# Interface mutations in a minibinder against a muconolactone isomerase domain-containing protein

Target, a muconolactone isomerase domain-containing protein from Intrasporangiaceae: MKVLAISSNIGDTSALLADEAAEVDDLVRRGIALQVLVKADWSGAALLLEVPDLETARATVVALPIAAHGLTRFELTPVVEVPTPGSGDAGRAAEPRGHAG

Starting binder, 93 residues: SRRERLFAKIDKEHKKILALLKKPLKKNKKAQKIIKEAEKMAERAKGDLFLAAATGPLLHFIVNKFSGEISEKDKEKLLKGIDKVFELIEEAN

Here is the predicted structure of the unmutated complex.
């Protein structure tokens, strides 16, 4: 199932950014994070997760360094993808990148 | 290879941007902590497209967070360098 995980920072995340990026990179390599976005004001991030269930989604994001230190909160929303006209198939544009903050 | 050349260009740009950031912020302990995180990420980004793509946003965050301590001329150079990294990332995809 797909879950949209949106974080809202509640503390200073600056000391954890490299470790956070490394853990998110691992999720991307494992196919768990399909898309990673950072909010334009750097107040949080959005992850599109591919997971078996909502419990797994929550376990995944609370284990990330920033959340594990109590410096952000995630809101989790199960979603379904609606294909957009002209997007095509598996050959679509390179996956967006950004650091979760 | 083409991929190796692009990563070498990205690494070169990362080092230029970090050097430009360190000078005006060298007395700011909070900034130096985040610059250290950016250096770690840039070093890990050698050969890793996701980490290379994530480093630019972190550098941009540093420029915005500490903008009052960076001259307008230096900010322009920094932002142009960050844009060049994004272009190289797109070329590497």
């Amino acid at each position: 199932m797909k879950v949209l995980a949106i974080s809202s920072n509640i503390g200073d995340t600056s000391a954890l950014l490299a470790d956070e990026a490394a853990e998110v990179d691992d999720l991307v390599r494992r196919g768990i994070a399909l898309q990673v976005l950072v909010k334009a004001d750097w107040s949080g991030a959005a992850l599109l997760l591919e997971v078996p269930d909502l419990e797994t989604a929550r376990a995944t994001v609370v284990a990330l360094p920033i959340a594990a230190h109590g410096l952000t909160r995630f809101e989790l929303t199960p979603v379904v993808e609606v294909p957009t006209p002209g997007s095509g198939d598996a050959g679509r544009a390179a996956e967006p990148r950004g650091h979760a903050g | 290879s083409r991929r190796e050349r692009l990563f070498a260009k990205i690494d070169k740009e990362h080092k230029k941007i970090l050097a430009l950031l360190k000078k005006p912020l060298k007395k700011n302990k909070k900034a130096q902590k985040i610059i250290k995180e950016a250096e770690k990420m840039a070093e890990r980004a050698k050969g890793d497209l996701f980490l290379a793509a994530a480093t630019g946003p972190l550098l941009h965050f540093i420029v915005n967070k500490f903008s009052g301590e960076i001259s307008e001329k230096d900010k322009e150079k920094l932002l142009k360098g960050i844009d060049k990294v994004f272009e190289l990332i797109e070329e590497a995809n």

The site comprises a helical stretch of the target from Ser14 to Val28, a neighbouring strand carrying Val36, and a loop carrying Trp42. Much of it is nonpolar, interrupted by acidic residues such as Asp19 and Asp25. Helix 2 of the starting binder lies along target Ser14, Ala15, Ala18 and Ala21, while helix 3 reaches from Val28 across to Trp42.

All structures and binding outcomes described here are computed rather than measured. Each variant is built on and compared with the baseline, the best design up to that point. Mutations are always in the binder.

## The contact faces of helices 2 and 3

The variant Phe50Tyr with Phe61Asp has a predicted affinity far below that of the baseline. Binder Phe50 ordinarily sits against target Val24, Asp25, Val28 and Val36, and Phe61 against target Trp42, but the variant cannot be placed reliably. A hydroxyl among valines and a charge beside an indole ring could each be costly to bury.

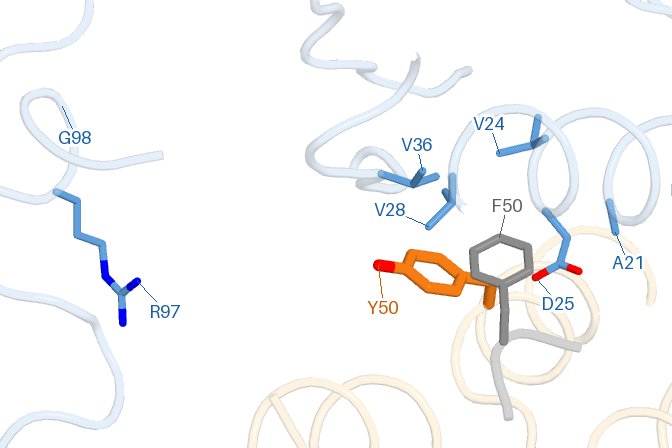
Phe50Tyr is shown near target Val24, Asp25, Val28 and Val36, with the old side chain in gray, the new one in orange and target residues in blue. These views use one predicted model apiece and draw its polar contacts as dashes; the text counts only contacts that most of the models share.

Introducing Glu37Leu and Phe61Leu sharply lowers predicted affinity and leaves the binding mode unresolved. In the baseline, binder Glu37 touches target Ala15 and Ala18 and hydrogen bonds to the Ala18 backbone. A leucine side chain cannot form that bond, and at position 61 it offers target Trp42 no aromatic face. Either loss may be responsible.

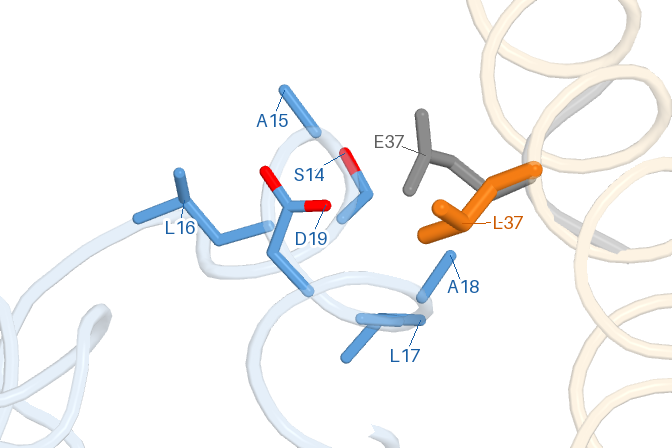
Glu37Leu is superimposed on the baseline pose beside target Ser14 through Asp19.

The Met41Ile and Asp48Tyr changes are predicted to hurt binding severely. Binder Ile41 retains the methionine's contact with target Ala21 and adds Ala18, while Tyr48 rests against target Arg29, with which the aspartate forms a salt bridge. Loss of that bridge or a poor fit of the branched isoleucine may contribute, although the contacts do not readily explain so large a drop.

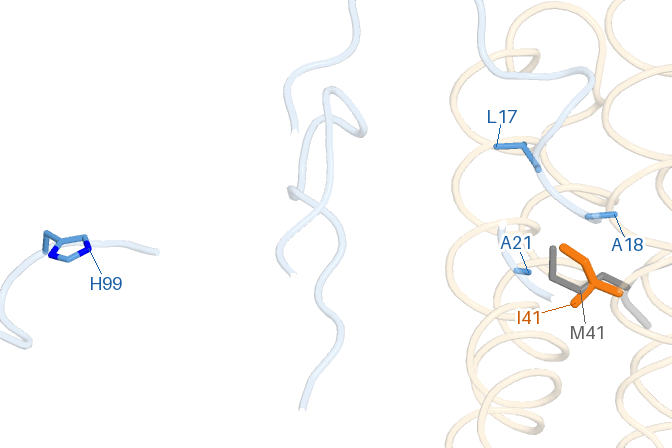
Met41Ile is shown with target Leu17, Ala18, Ala21 and His99.

Our model estimates that Met41Lys with Ala53Arg greatly diminishes binding, and no dependable complex emerges. Binder Met41 normally covers target Ala21, whose methyl group offers nothing to offset a lysine's charge. Binder Ala53 has no consistent target contact, but a bulky, charged arginine there could also interfere.

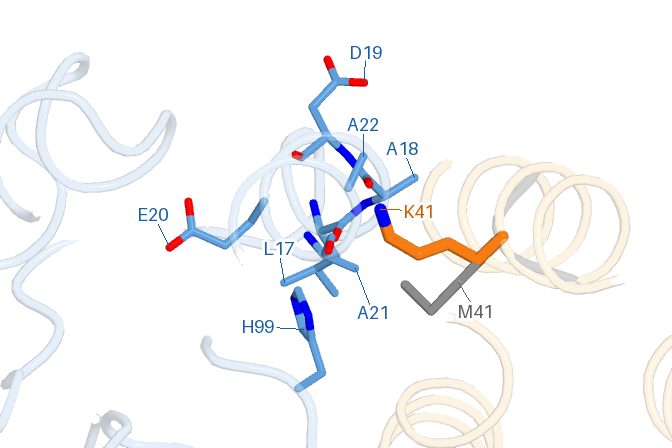
Met41Lys is overlaid on the baseline pose near target Leu17, Ala18 and Ala21.

## The interface margins and neighbouring positions

With Lys33Ile, Ile34Leu and Leu49Val, the modelled interaction is reinforced. Binder Lys33 has no stable partner on the target, whereas Ile33 lies against target Ser14 and Ala15. Leu34 preserves the contact with target Ser14, position 49 still makes no steady contact, and the binder settles into a shifted pose. The added nonpolar packing at position 33 is a plausible cause, though it is not tested alone. All three mutations enter the baseline.

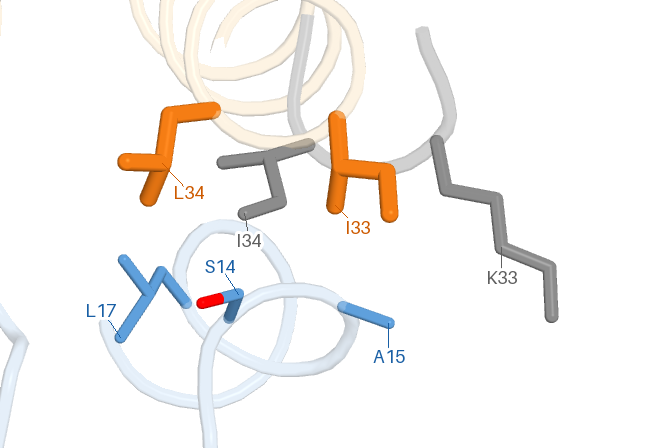
Lys33Ile and Ile34Leu are shown with target Ser14, Ala15 and Leu17.

The variant Leu34Ile with Asp48Asn has decreased predicted affinity relative to this baseline and is set aside. Binder position 34 touches target Ser14 with either side chain. Asn48 hydrogen bonds to target Asp25, removing a close approach of two negative charges but giving up the salt bridge to target Arg29. The decline could reflect that trade or the return to isoleucine, which suits helices less well than leucine.

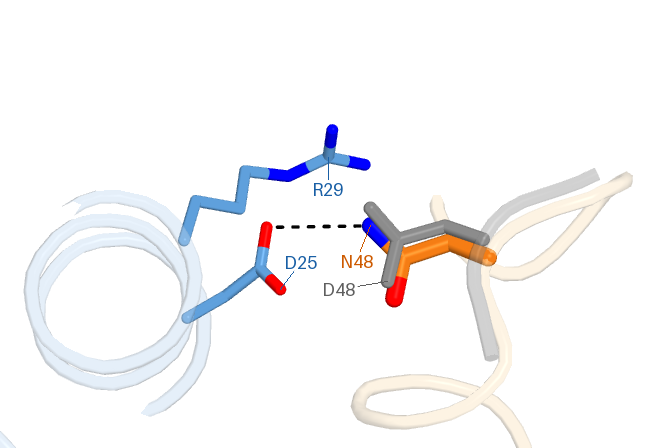
Asp48Asn is shown with target Asp25 and Arg29.

Introducing Ile33Trp and Glu37Asp greatly lowers computed affinity, with no well-defined bound arrangement. In the current baseline, binder Glu37 hydrogen bonds to the backbone of both target Leu17 and Ala18. Aspartate keeps the charge but is one methylene shorter and may not reach. Tryptophan may also be too large for the place Ile33 occupies against target Ser14 and Ala15.

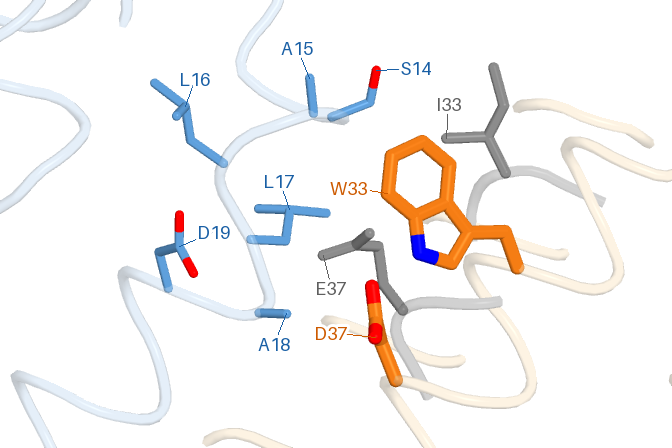
Glu37Asp and Ile33Trp are shown alongside target Ser14 through Asp19.

The Asp48Asn and Pro57Asn changes are predicted to help binding, and both are carried forward. Binder Asn48 again exchanges the salt bridge to target Arg29 for a hydrogen bond to Asp25. Whereas Pro57 only grazes target Trp42, Asn57 rests against target His99 and hydrogen bonds to it. The pose moves, and packing is lost between binder Glu37 and target Leu17 and between binder Met41 and target Ala18. Removing a proline may also relax helix 3. Since Asp48Asn appears in both a poorer and a better variant, its own contribution remains uncertain.

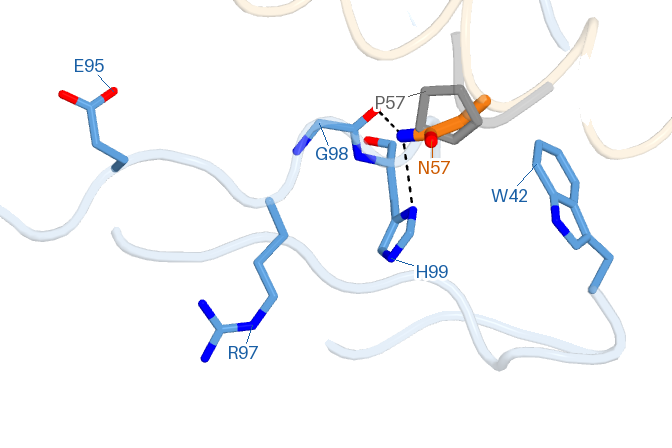
Pro57Asn is shown with target Trp42, Glu95, Arg97, Gly98 and His99.

## Contacts around target Leu17, Ala18 and Trp42

Our model estimates that Glu37Ala with Phe61Leu strongly diminishes binding. Binder Ala37 loses the hydrogen bonds to the target backbone and only brushes Ser14, Leu17 and Ala18. Leu61 still contacts target Trp42, so the missing hydrogen bonds are the more evident explanation, although loss of the aromatic ring may matter too.

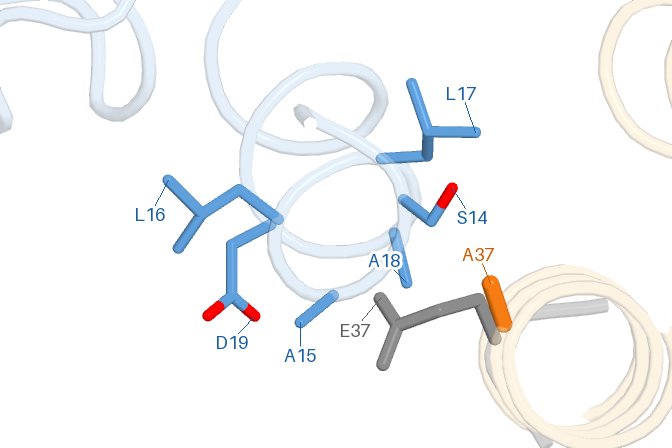
Glu37Ala is shown beside target Ser14 through Asp19.

With Glu37Ile and Leu58Thr, the predicted interaction is severely undermined, and the binder has no reliable placement. Isoleucine cannot reproduce the glutamate's hydrogen bonds. Binder Leu58 normally spans target Leu17 and Trp42, a hydrophobic surface that the shorter, more polar threonine probably covers poorly.

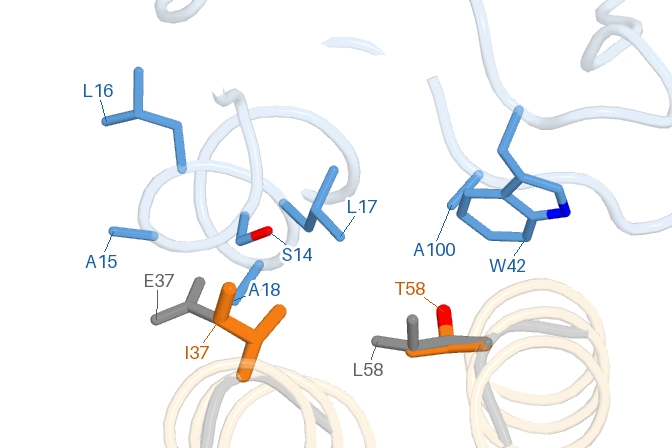
Glu37Ile and Leu58Thr are laid onto the baseline pose near target Ala15, Leu17, Ala18 and Trp42.

The variant Glu37Arg with Ala53Gly falls far below the baseline in predicted affinity and yields no trustworthy complex. Binder Glu37 presumably accepts its hydrogen bonds from the backbone NH groups of target Leu17 and Ala18, a role that arginine, a donor, cannot fill. Position 53 has no steady contact to lose, but glycine could loosen helix 3.

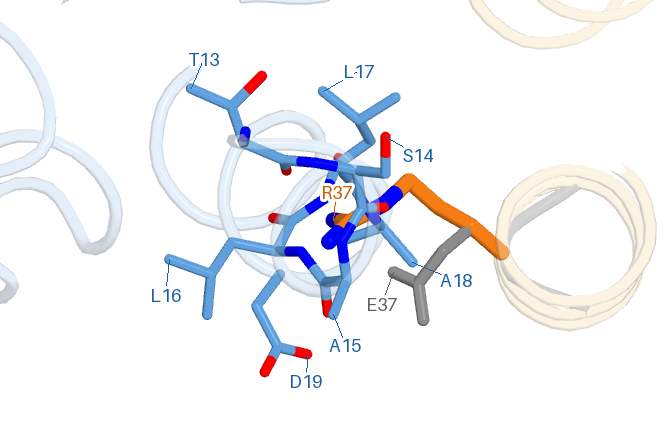
Glu37Arg is superimposed on the baseline pose beside target Thr13 through Asp19.

Introducing Glu37Leu and Ala54Gly steeply lowers expected affinity, leaving the pose uncertain. Leucine again removes the carboxylate that engages the target backbone at Leu17 and Ala18. Binder Ala54 makes no persistent target contact, so any added cost of glycine may come from greater helix flexibility.

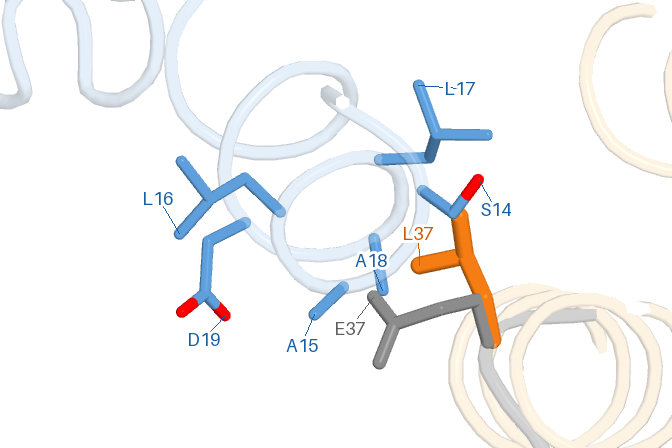
Glu37Leu is overlaid on the baseline pose with target Ala15, Leu17, Ala18 and their neighbours.

The Glu37Gln and Arg44Gln changes are predicted to hurt binding greatly. In the baseline, binder Arg44 hydrogen bonds to the target Ala18 backbone and forms a salt bridge with Asp19. In the variant's displaced pose, Gln44 only skims target Ala18, and Gln37 makes marginal contact with target Ser14 and Leu17. Although glutamine can form hydrogen bonds, it preserves the original ones at neither position, which suggests that charge matters at one or both.

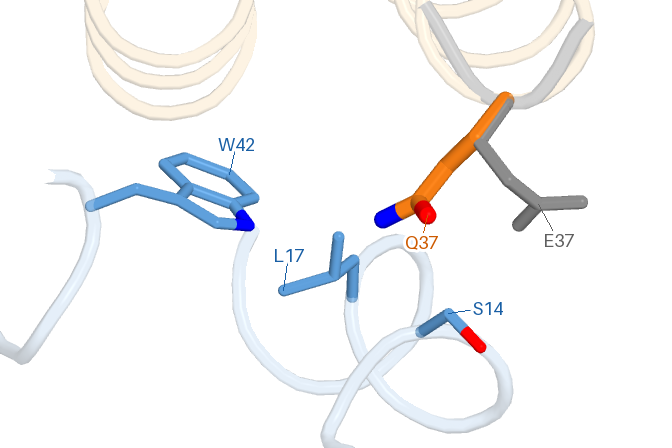
Glu37Gln is shown with target Ser14, Leu17 and Trp42, with the baseline binder laid onto the variant's pose.

Our model estimates that Glu37Leu with Leu58Ile sharply diminishes binding, and it finds no convincing bound geometry. Isoleucine keeps binder position 58 hydrophobic, though its branching may fit target Leu17 and Trp42 differently. Because every earlier variant containing Glu37Leu fares as badly, this result says little about position 58 itself.

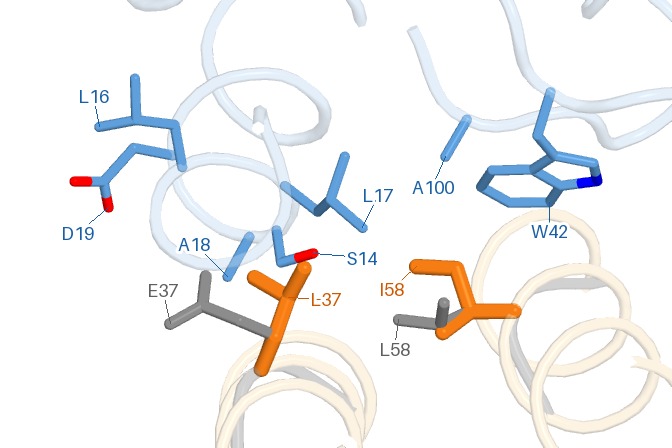
Glu37Leu and Leu58Ile are placed on the baseline pose near target Leu17, Ala18 and Trp42.

With Ile33Asn, Glu37Leu and Asn57Gln, the computed interaction is heavily undermined, and no new contacts can be assigned. Leucine forfeits the hydrogen bonds to the target backbone, asparagine puts a polar group where Ile33 covers target Ser14 and Ala15, and glutamine lengthens the side chain that meets target His99. Their effects cannot be separated.

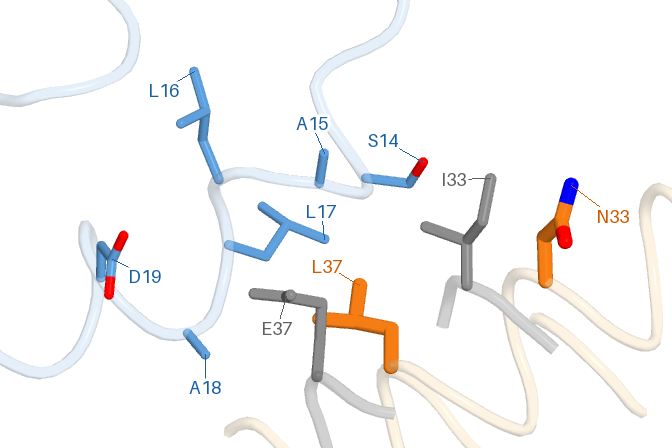
Glu37Leu and Ile33Asn are shown alongside target Ser14 through Asp19.

## The surface from target Trp42 to Ala21

The variant Phe61Asn with Asn93Tyr has greatly decreased predicted affinity and no settled pose. Binder Asn93, the terminal residue, has no regular contact with the target. The likelier cause is therefore position 61, where a small polar amide replaces the ring lying against target Trp42.

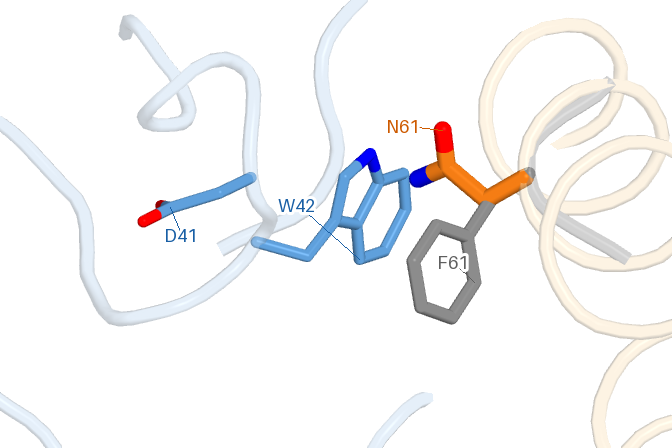
Phe61Asn is superimposed on the baseline pose beside target Asp41 and Trp42.

Introducing Ala54Leu and Asn93Gln raises predicted affinity, and both mutations join the baseline. Binder Ala54 makes no lasting contact, whereas Leu54 reaches target Ala21 and Trp42. Position 93 remains without a steady partner. As the pose adjusts, binder Glu37 regains its packing against target Leu17, binder Met41 exchanges target Leu17 for Ala18, and binder Phe61 adds target Asp41. Leucine plausibly fills a nonpolar gap between the target's helix and loop, although a contribution from Gln93 is not excluded.

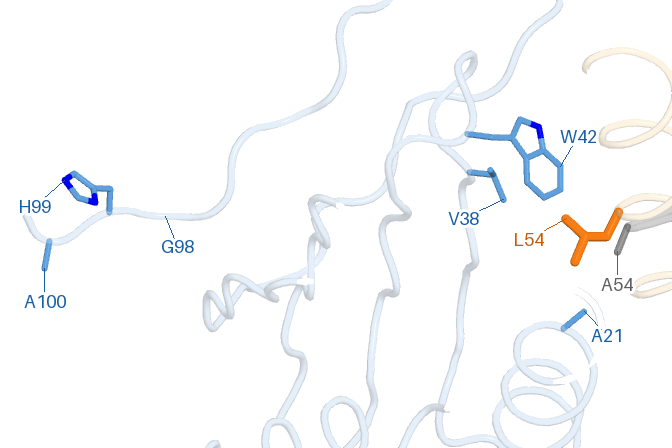
Ala54Leu is shown with target Ala21, Val38, Trp42 and Gly98 through Ala100.

The Glu37Leu, Met41Phe and Arg44His changes are expected to hurt binding severely, and the complex cannot be modelled with confidence. Beyond the loss of the glutamate's hydrogen bonds, a rigid phenyl ring may crowd target Ala18 and Ala21 where the flexible methionine fits. Histidine, shorter than arginine and mostly neutral, is unlikely to maintain the salt bridge to target Asp19.

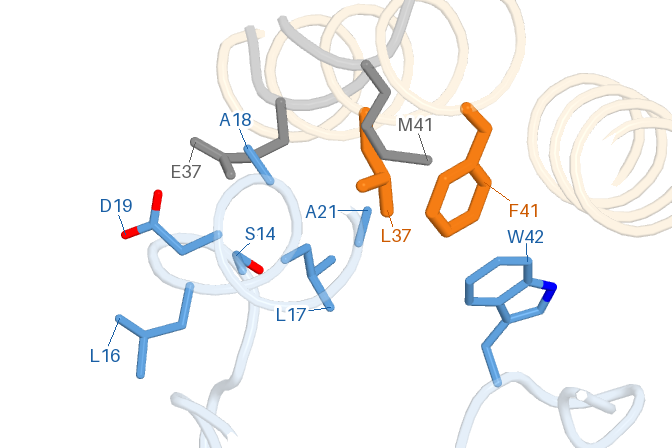
Glu37Leu and Met41Phe are shown near target Leu17, Ala18, Asp19, Ala21 and Trp42.

## The interface as a whole

Best design overall: SRRERLFAKIDKEHKKILALLKKPLKKNKKAQILIKEAEKMAERAKGNVFLAALTGNLLHFIVNKFSGEISEKDKEKLLKGIDKVFELIEEAQ

This design carries Lys33Ile, Ile34Leu, Asp48Asn, Leu49Val, Ala54Leu, Pro57Asn and Asn93Gln. Its predicted binding is far better than that of the starting binder, and its interface is modelled with confidence.

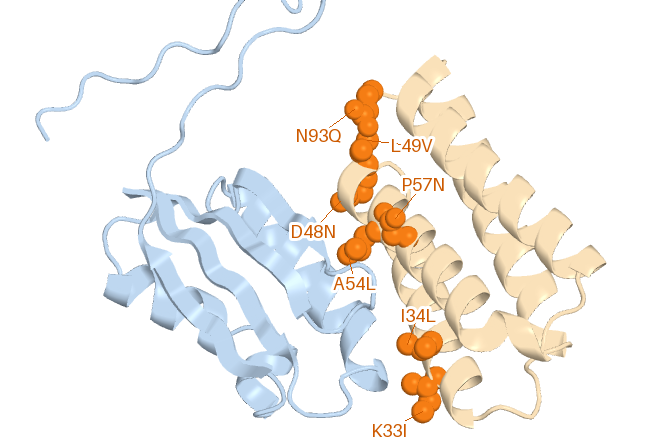
The final complex is shown with the target in pale blue, the binder in pale orange and the side chains that differ from the start as orange spheres.

The predictions favor a broad nonpolar face with a few well-placed polar groups. On binder helix 2, they favor glutamate at 37 for the backbone of target Leu17 and Ala18, and arginine at 44 for target Ala18 and Asp19. Around these, aliphatic Ile33 and Leu34 cover the region of target Ser14, Lys40 rests on target Ala18, and flexible Met41 lies over target Ala18 and Ala21.

On helix 3, the favored side chains are hydrophobic: Phe50 against the target's valines, Leu51 against target Ala21 and Asp25, and Leu54, Leu58 and aromatic Phe61 around target Trp42. In the preceding loop, neutral Asn48 pairs with target Asp25. Binder Asn57 is retained, but its contact with target His99 is not among those of the final interface.

The predictions argue most consistently against replacing binder Glu37, since variants with a shorter, neutral, hydrophobic or positive residue there all fare far worse. They also disfavor variants that replace Phe61, Leu58, Arg44 or Met41. Each of these substitutions is accompanied by another mutation, so the preferences at individual positions remain inferences.